# Nanobody substitutions at the surface of a lipoate-protein ligase

The target is a bacterial lipoate-protein ligase, possibly a single domain of the enzyme. Its binding site consists mainly of loops and strands, with exposed backbone, aromatic side chains and several glutamates.

Target sequence: MHGEYKVPGGKLVVVDLDVQNGKLANVRLSGDFFLEPPDALDLINQALEGLPADADEARLARAVQDGLPAEAELFGFTPQAVAVTIRRALA

Starting nanobody (VHH): DVQLVESGGGLVQPGGSLRLSCAASGRTSSISAMGWFRQAPGKEREFIGAISLRSGKTYYALSEKGRFTISRDNSKNTLYLQMNSLRPEDTAVYYCAAGEPGKGLSPEADYWGQGTLVTVSS

Here is the predicted structure of the unmutated complex.
């Protein structure tokens, strides 16, 4: 499954994922945004892994936020933008 | 909680230069990034670039083509935007923004200045 969201005034967010047993699986976030440290991308993917495929945007955004290390910096997108992108992939 | 105040806007001729400042005050230990956006009349707010307050690394929108430079002072409470080779299409209200860790720095950022107007006109 594939979803895309161009953040207004920001960057492009892209997600590729599967749904297995009603849960998100093999989540891969990409796009033309920036983040620090670069390894935070893997942490976002891990935080989304196993969430219910029917999770709403608020739950998805909270999971992204909670999975990020305290020093993470996101440029051109937000945890909410990731949530929108996922809902679009599942639509 | 965090207050951002832009200054340095004004009228400048095409080809000219201008330096914008953004002073941060309040709970500044809670922010990890600062950046610049602009909004031209009738357009969406546009990301210009940002700096990590932790690493000092800067990031720029590709559309800037190297004309703009972001820097900060040693106290890390003031952000600068040096704008060179200005063109009429650079006319906009320029905004400073700040982000807490994990919140992101985009048009949805939580902390914004009031903006400073830059007009590029002959």

Numbering is sequential along each chain and follows no antibody scheme. All structures and binding outcomes are computed from models, not measured.

In the starting design, binder A33, A50, Y59 and L105 surround target F75, while binder S52, S55 and Y59 hydrogen-bond to target E36. CDR3 makes backbone hydrogen bonds with target A72, L74 and G76. This design is the first running best.

## 1. P107Q + E108G

P107Q + E108G comes out behind the starting design in the prediction. In CDR3, P107 originally rests against target P8 and G9, while E108 only grazes target T78 and Q80. The variant has no reliable pose, and neither substitution can be singled out.

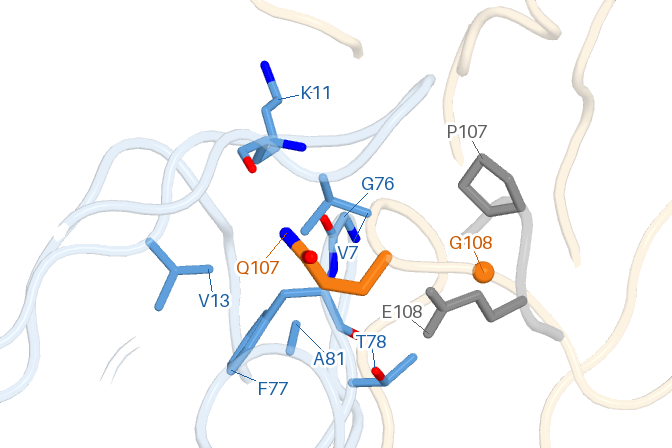
P107Q + E108G is laid onto the earlier pose near target V7, K11 and T78, with old side chains gray, new ones orange and target residues blue. Each close-up shows one of several predicted models, with close polar atoms joined by dashes; a bond that most other predictions lack is treated as absent in the text.

## 2. Y59K + G102Y

The prediction puts Y59K + G102Y behind the running best. Binder Y59 in CDR2 lies against target F34, E36 and F75, and the backbone of binder G102 in CDR3 hydrogen-bonds to target Q65 and A72. The variant cannot be placed with confidence, which could reflect the lost ring at 59, the added bulk at 102, or both.

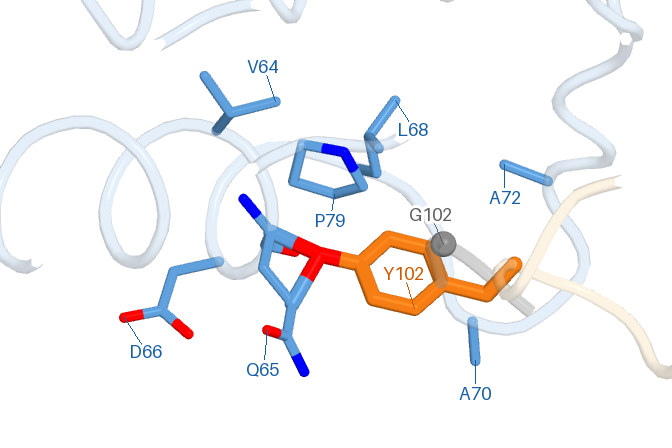
G102Y is shown with target Q65, L68, A70 and A72.

## 3. P107D

P107D comes out ahead in the prediction and becomes the running best. Aspartate keeps the packing against target P8 and G9 and adds a backbone hydrogen bond with P8, although binder framework residue F47 loses its backbone bond with target G9. Unlike proline, aspartate has a backbone NH and more freedom to turn, which may help it pair with this target loop.

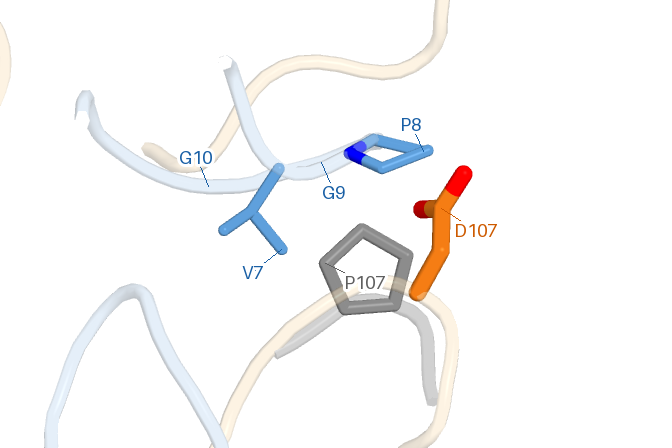
P107D is shown beside target V7, P8, G9 and G10.

## 4. R54L + Y59R

R54L + Y59R falls far behind in the prediction. In the running best, R54 in CDR2 contacts target E71 and hydrogen-bonds to the backbone of target A70, a bond that a leucine side chain cannot make. Arginine at 59 could in principle pair with target E36, but it replaces the ring lying against target F34 and F75. No dependable pose emerges to separate these effects.

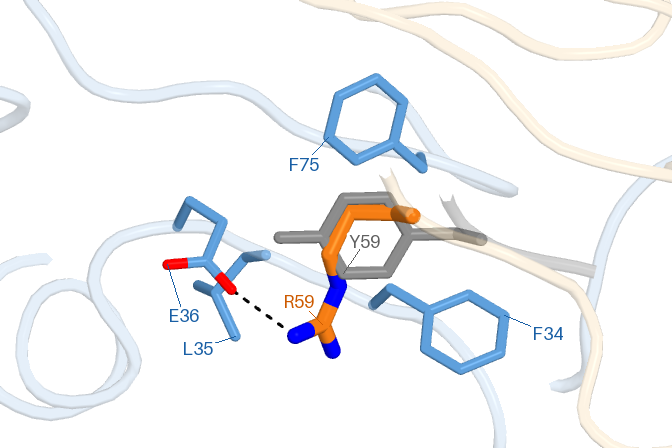
Y59R is shown with target F34, E36 and F75.

## 5. G104S

With G104S, the design comes out behind in the prediction. Glycine at this CDR3 position only brushes the target, whereas serine hydrogen-bonds to the backbone of target F77 and packs against T78. Binder F47, S52 and G102 also gain hydrogen bonds. However, binder R45 loses its backbone bond with target G9, and binder D107 loses both its bond and its packing with target P8. These losses may outweigh the gains.

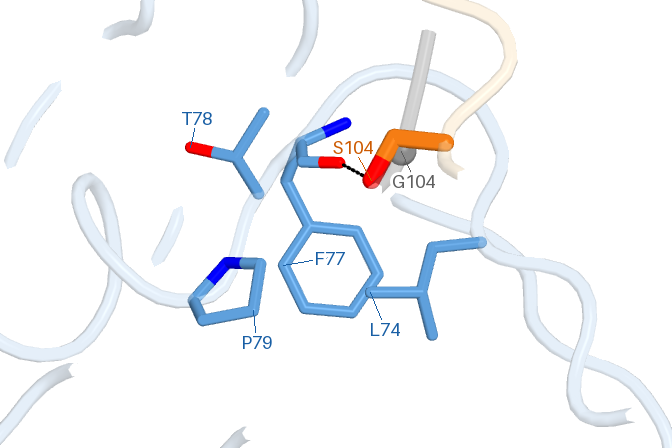
G104S is shown among target L74, F77, T78 and P79.

## 6. Y59A + G104A

Y59A + G104A comes out far behind in the prediction. Alanine at 59 is too short to replace the tyrosine's packing against target F34 and F75 and has no hydroxyl for target E36. At 104, it restricts a flexible position near target F77 and T78. Either could contribute, but the modelled pose is too uncertain to tell.

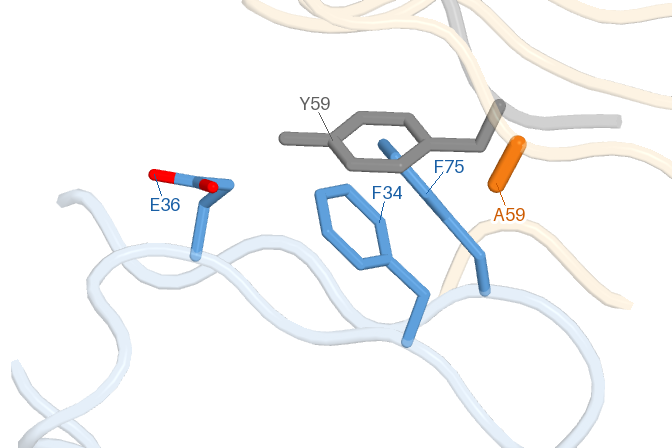
Y59A is shown facing target F34, E36 and F75.

## 7. A50L + E108H

The prediction places A50L + E108H far behind the running best. Binder A50 in CDR2 sits against target F75, while binder E108 has only marginal contact with target T78. Leucine may crowd the phenylalanine, though the variant has no trustworthy pose and the histidine may also matter.

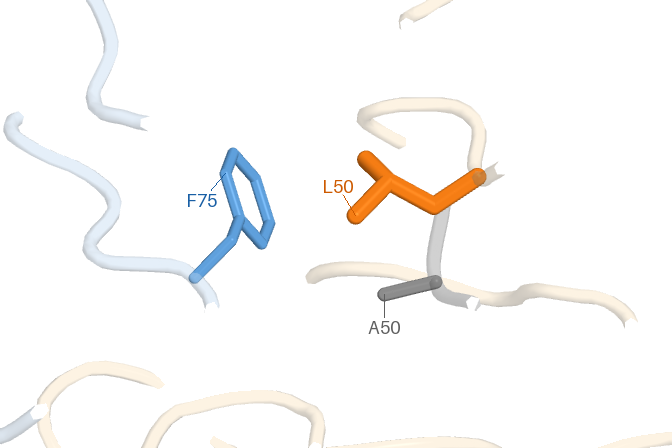
A50L is shown next to target F75.

## 8. G104N + D107F

G104N + D107F ends up far behind in the prediction. Asparagine adds a side chain where glycine skims target L74, F77 and T78, and phenylalanine puts a large ring where aspartate meets target P8 and G9. The extra bulk may disturb the fit of CDR3, but the new contacts cannot be modelled reliably.

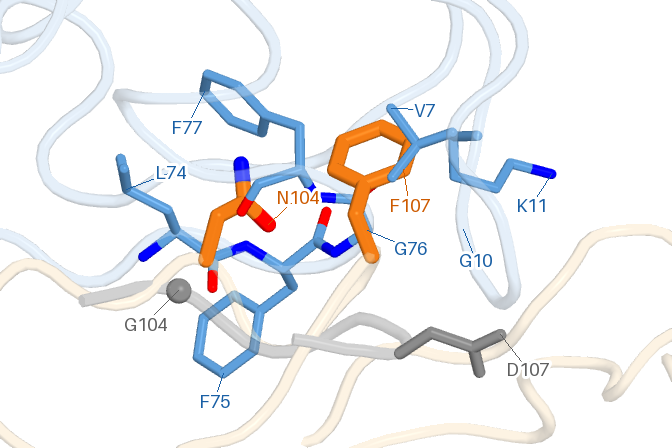
G104N + D107F is laid onto the earlier pose near target V7, K11, L74 and F77.

## 9. A50S

A50S comes out far behind in the prediction. The alanine methyl group touches target F75, and adding just a hydroxyl leaves the binder without a convincing pose. Burying a polar group against the ring is probably costly. Together with the leucine variant, this suggests that position 50 needs to be both small and nonpolar.

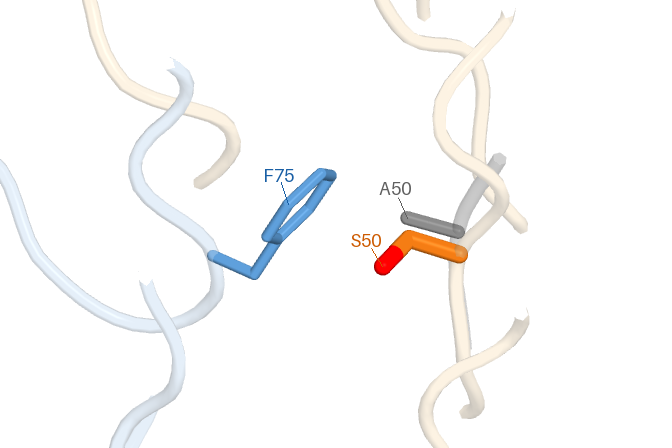
A50S is shown next to target F75.

## 10. S32D

S32D leaves the design far behind in the prediction. In the running best, S32 in CDR1 hydrogen-bonds to target E73. Aspartate replaces that donor with a negative charge beside a glutamate, so repulsion is a likely cause, although the variant's placement is uncertain.

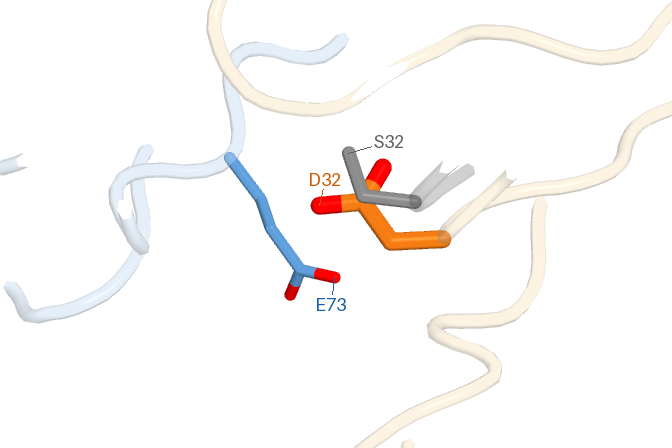
S32D is shown with target E73.

## 11. K103S

In the prediction, K103S comes out far behind the running best. This CDR3 lysine makes only glancing contact with target Q65, T78 and P79, and serine still grazes T78 and P79. So small a change in contacts does not explain the result.

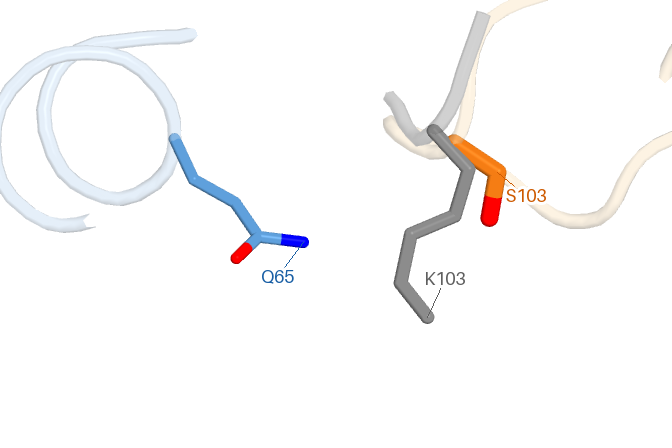
K103S is shown near target Q65.

## 12. G102L + S106T

G102L + S106T comes out ahead in the prediction, and both substitutions join P107D in the running best. Binder L102 keeps the backbone bond with target A72 and adds packing against target L68, A70 and A72. Binder T106 settles against target V7, G76 and F77, where serine made only light contact with the surface. Both plausibly help by covering nonpolar surface, but their separate contributions are unknown.

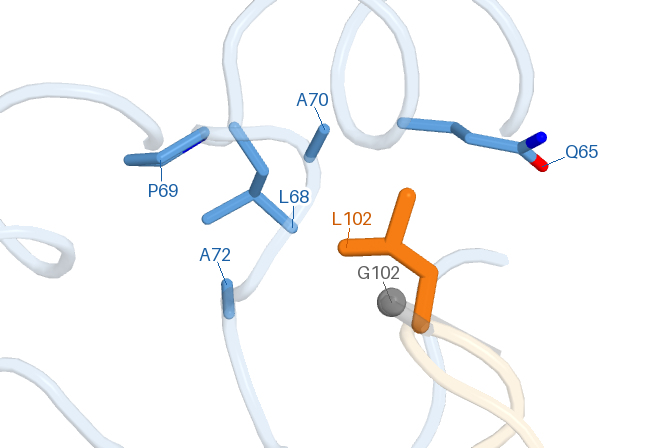
G102L is shown with target Q65, L68, A70 and A72.

## 13. A33V + Y59L

A33V + Y59L lands far behind in the prediction. Binder A33 in CDR1 and Y59 both contact target F75 in the running best. Valine may be too bulky there, while leucine stays hydrophobic but lacks the flat ring and the hydroxyl that bonds to target E36. The variant finds no well-defined pose, and the cause is unresolved.

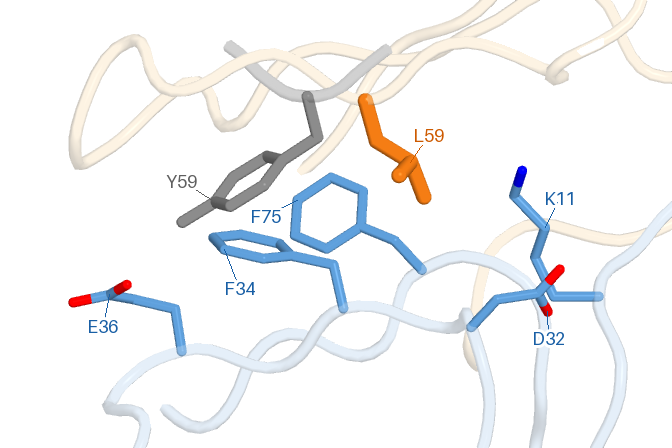
Y59L is shown with target K11, F34, E36 and F75.

## 14. G99A

The prediction puts G99A ahead, and it is carried forward. Neither glycine nor alanine at this CDR3 position contacts the target consistently. Elsewhere, binder S32 gains packing and S52 a hydrogen bond with target E73, and binder P101 comes to rest on target E71, while binder F47 loses its packing with target F34. The effect appears indirect, perhaps through a stiffer base for the loop.

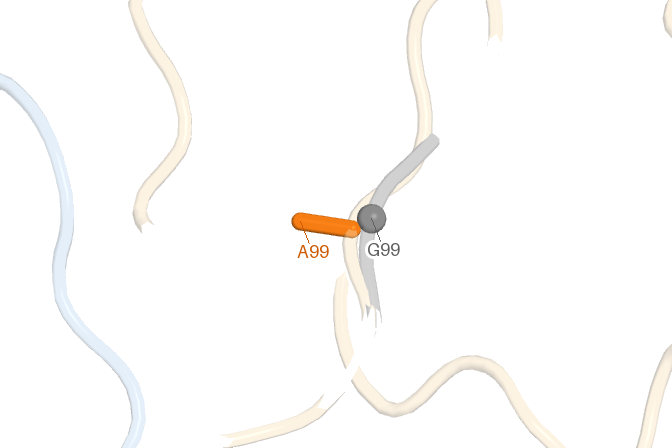
G99A is shown with no target residue close enough to be drawn.

## 15. Y59V

Y59V comes out far behind in the prediction. Valine still touches target F34 and F75 but no longer reaches target E36, and binder S52 and S55 lose their hydrogen bonds to that glutamate as well. A new salt bridge from binder K57 to E36 does not make up the difference. This suggests that tyrosine supports the polar network around E36 as well as providing packing, which fits the earlier variants at 59.

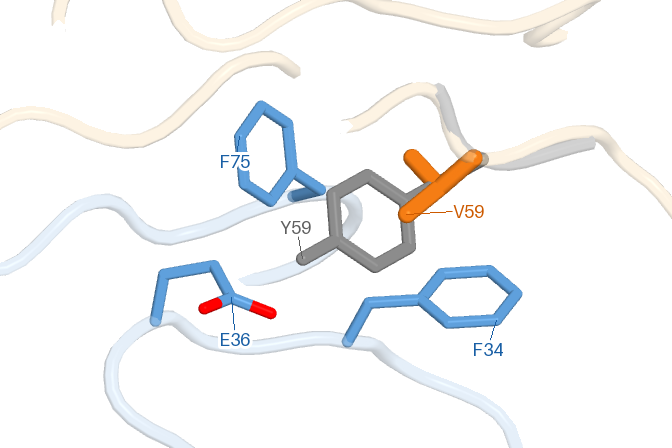
Y59V is shown facing target F34, E36 and F75.

## 16. L53R + P101F

L53R + P101F finishes behind the running best in the prediction. Binder L53 in CDR2 scarcely reaches target E73, whereas R53 hydrogen-bonds to it through its own backbone. Binder F101 extends the proline's packing from target E71 to E73 as well. Binder D107 also gains a bond to the backbone of target G9, while binder R54 loses its packing with target E71. The contacts mostly grow, so they do not readily explain the outcome.

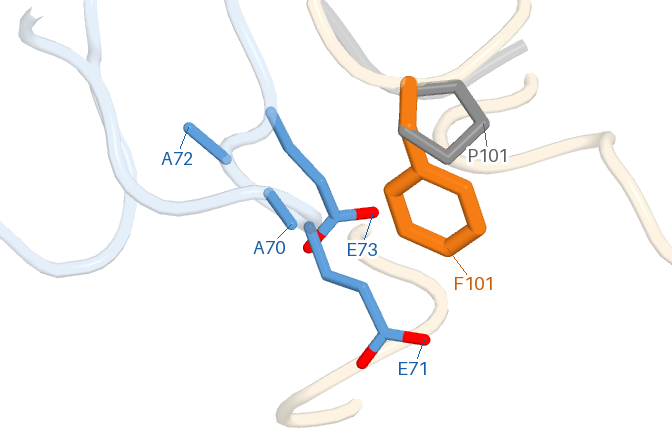
P101F is shown beside target A70, E71, A72 and E73.

## 17. R54W + L105N

With R54W + L105N, the design comes out far behind in the prediction. Binder R54 lies against target E71 and E73, where its positive charge is probably welcome. Binder L105 contacts target F75 while its backbone pairs with target L74 and G76. The variant removes that charge, makes position 105 polar and has no reliable pose, so either substitution could be responsible.

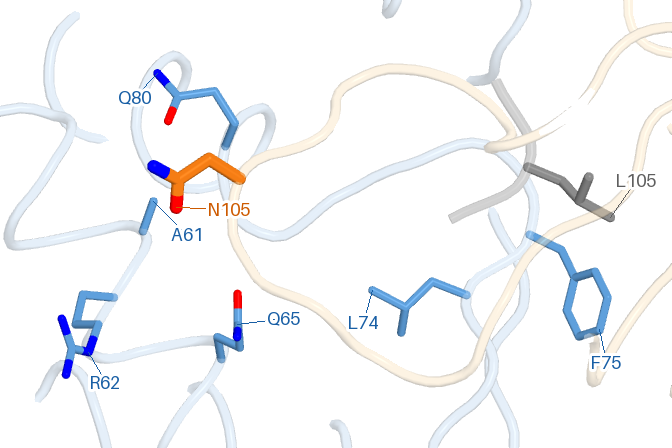
L105N is shown with the variant laid onto the earlier pose, near target Q65, L74 and F75.

## 18. A33S + K103S

A33S + K103S comes out ahead in the prediction, and both substitutions are kept. Binder S33 packs against target F75 as alanine did, and position 103 still only grazes target T78, so the contacts offer no explanation. K103S alone fell far behind in variant 11, but that design lacked G102L, S106T and G99A. The reversal could therefore come from A33S, the altered CDR3, or both.

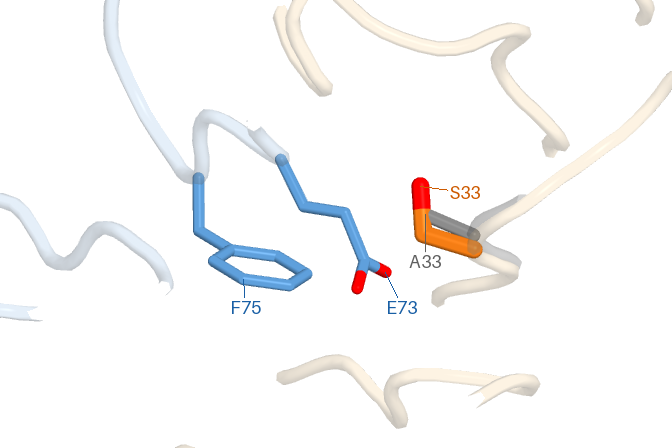
A33S is shown with target E73 and F75.

## 19. D107M

D107M comes out behind in the prediction, so aspartate stays. Methionine keeps both the backbone bond with target P8 and the packing against P8 and G9, leaving the difference unexplained by contacts. A short polar side chain may simply suit this position better.

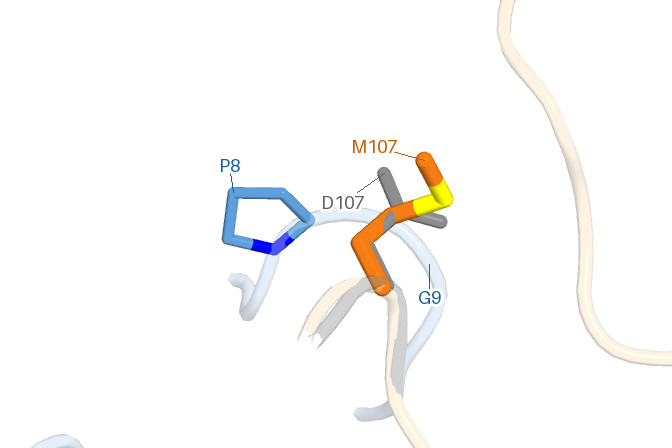
D107M is shown beside target P8 and G9.

## The final design and what the target favors

The best design overall is variant 18, which carries A33S + G99A + G102L + K103S + S106T + P107D. It comes out far ahead of the starting design in the prediction, and its interface is modelled with confidence.

Final nanobody: DVQLVESGGGLVQPGGSLRLSCAASGRTSSISSMGWFRQAPGKEREFIGAISLRSGKTYYALSEKGRFTISRDNSKNTLYLQMNSLRPEDTAVYYCAAAEPLSGLTDEADYWGQGTLVTVSS

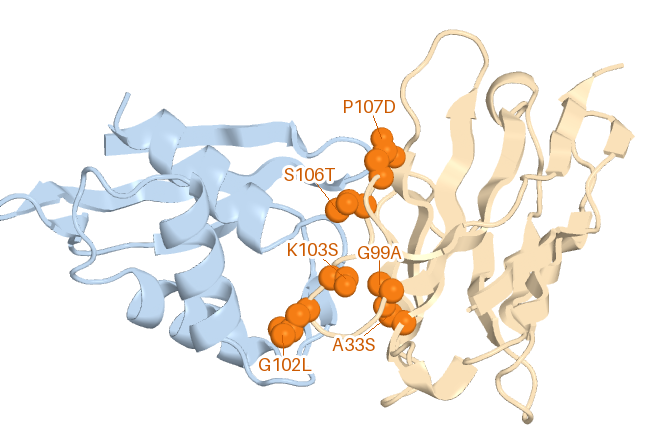
The final complex is shown with the target pale blue, the binder pale orange and side chains that differ from the start as orange spheres.

The predictions favor a binder that encloses target F75 and offers hydroxyl groups to target E36 and E73. Binder Y59 serves both the ring and E36, supported by serines at 32, 52 and 55 facing the glutamates. Around F75, the favored binder residues are a small nonpolar alanine at 50, a small residue such as serine at 33, and leucine at 105.

In CDR3, the predictions favor backbone pairing from positions 102, 105 and 107 to target A72, L74, G76 and P8. Leucine at 102 and threonine at 106 are favored as a pair for nonpolar packing, along with alanine at 99, glycine at 104 and aspartate at 107.

The predictions argue against replacing Y59, placing an acid at 32 or making position 50 polar. Extra bulk at 33 or 50 also looks unfavorable, though only paired substitutions test it, and serine at 103 is favored only in context. Added contacts alone do not ensure better predicted binding, particularly when existing ones are displaced.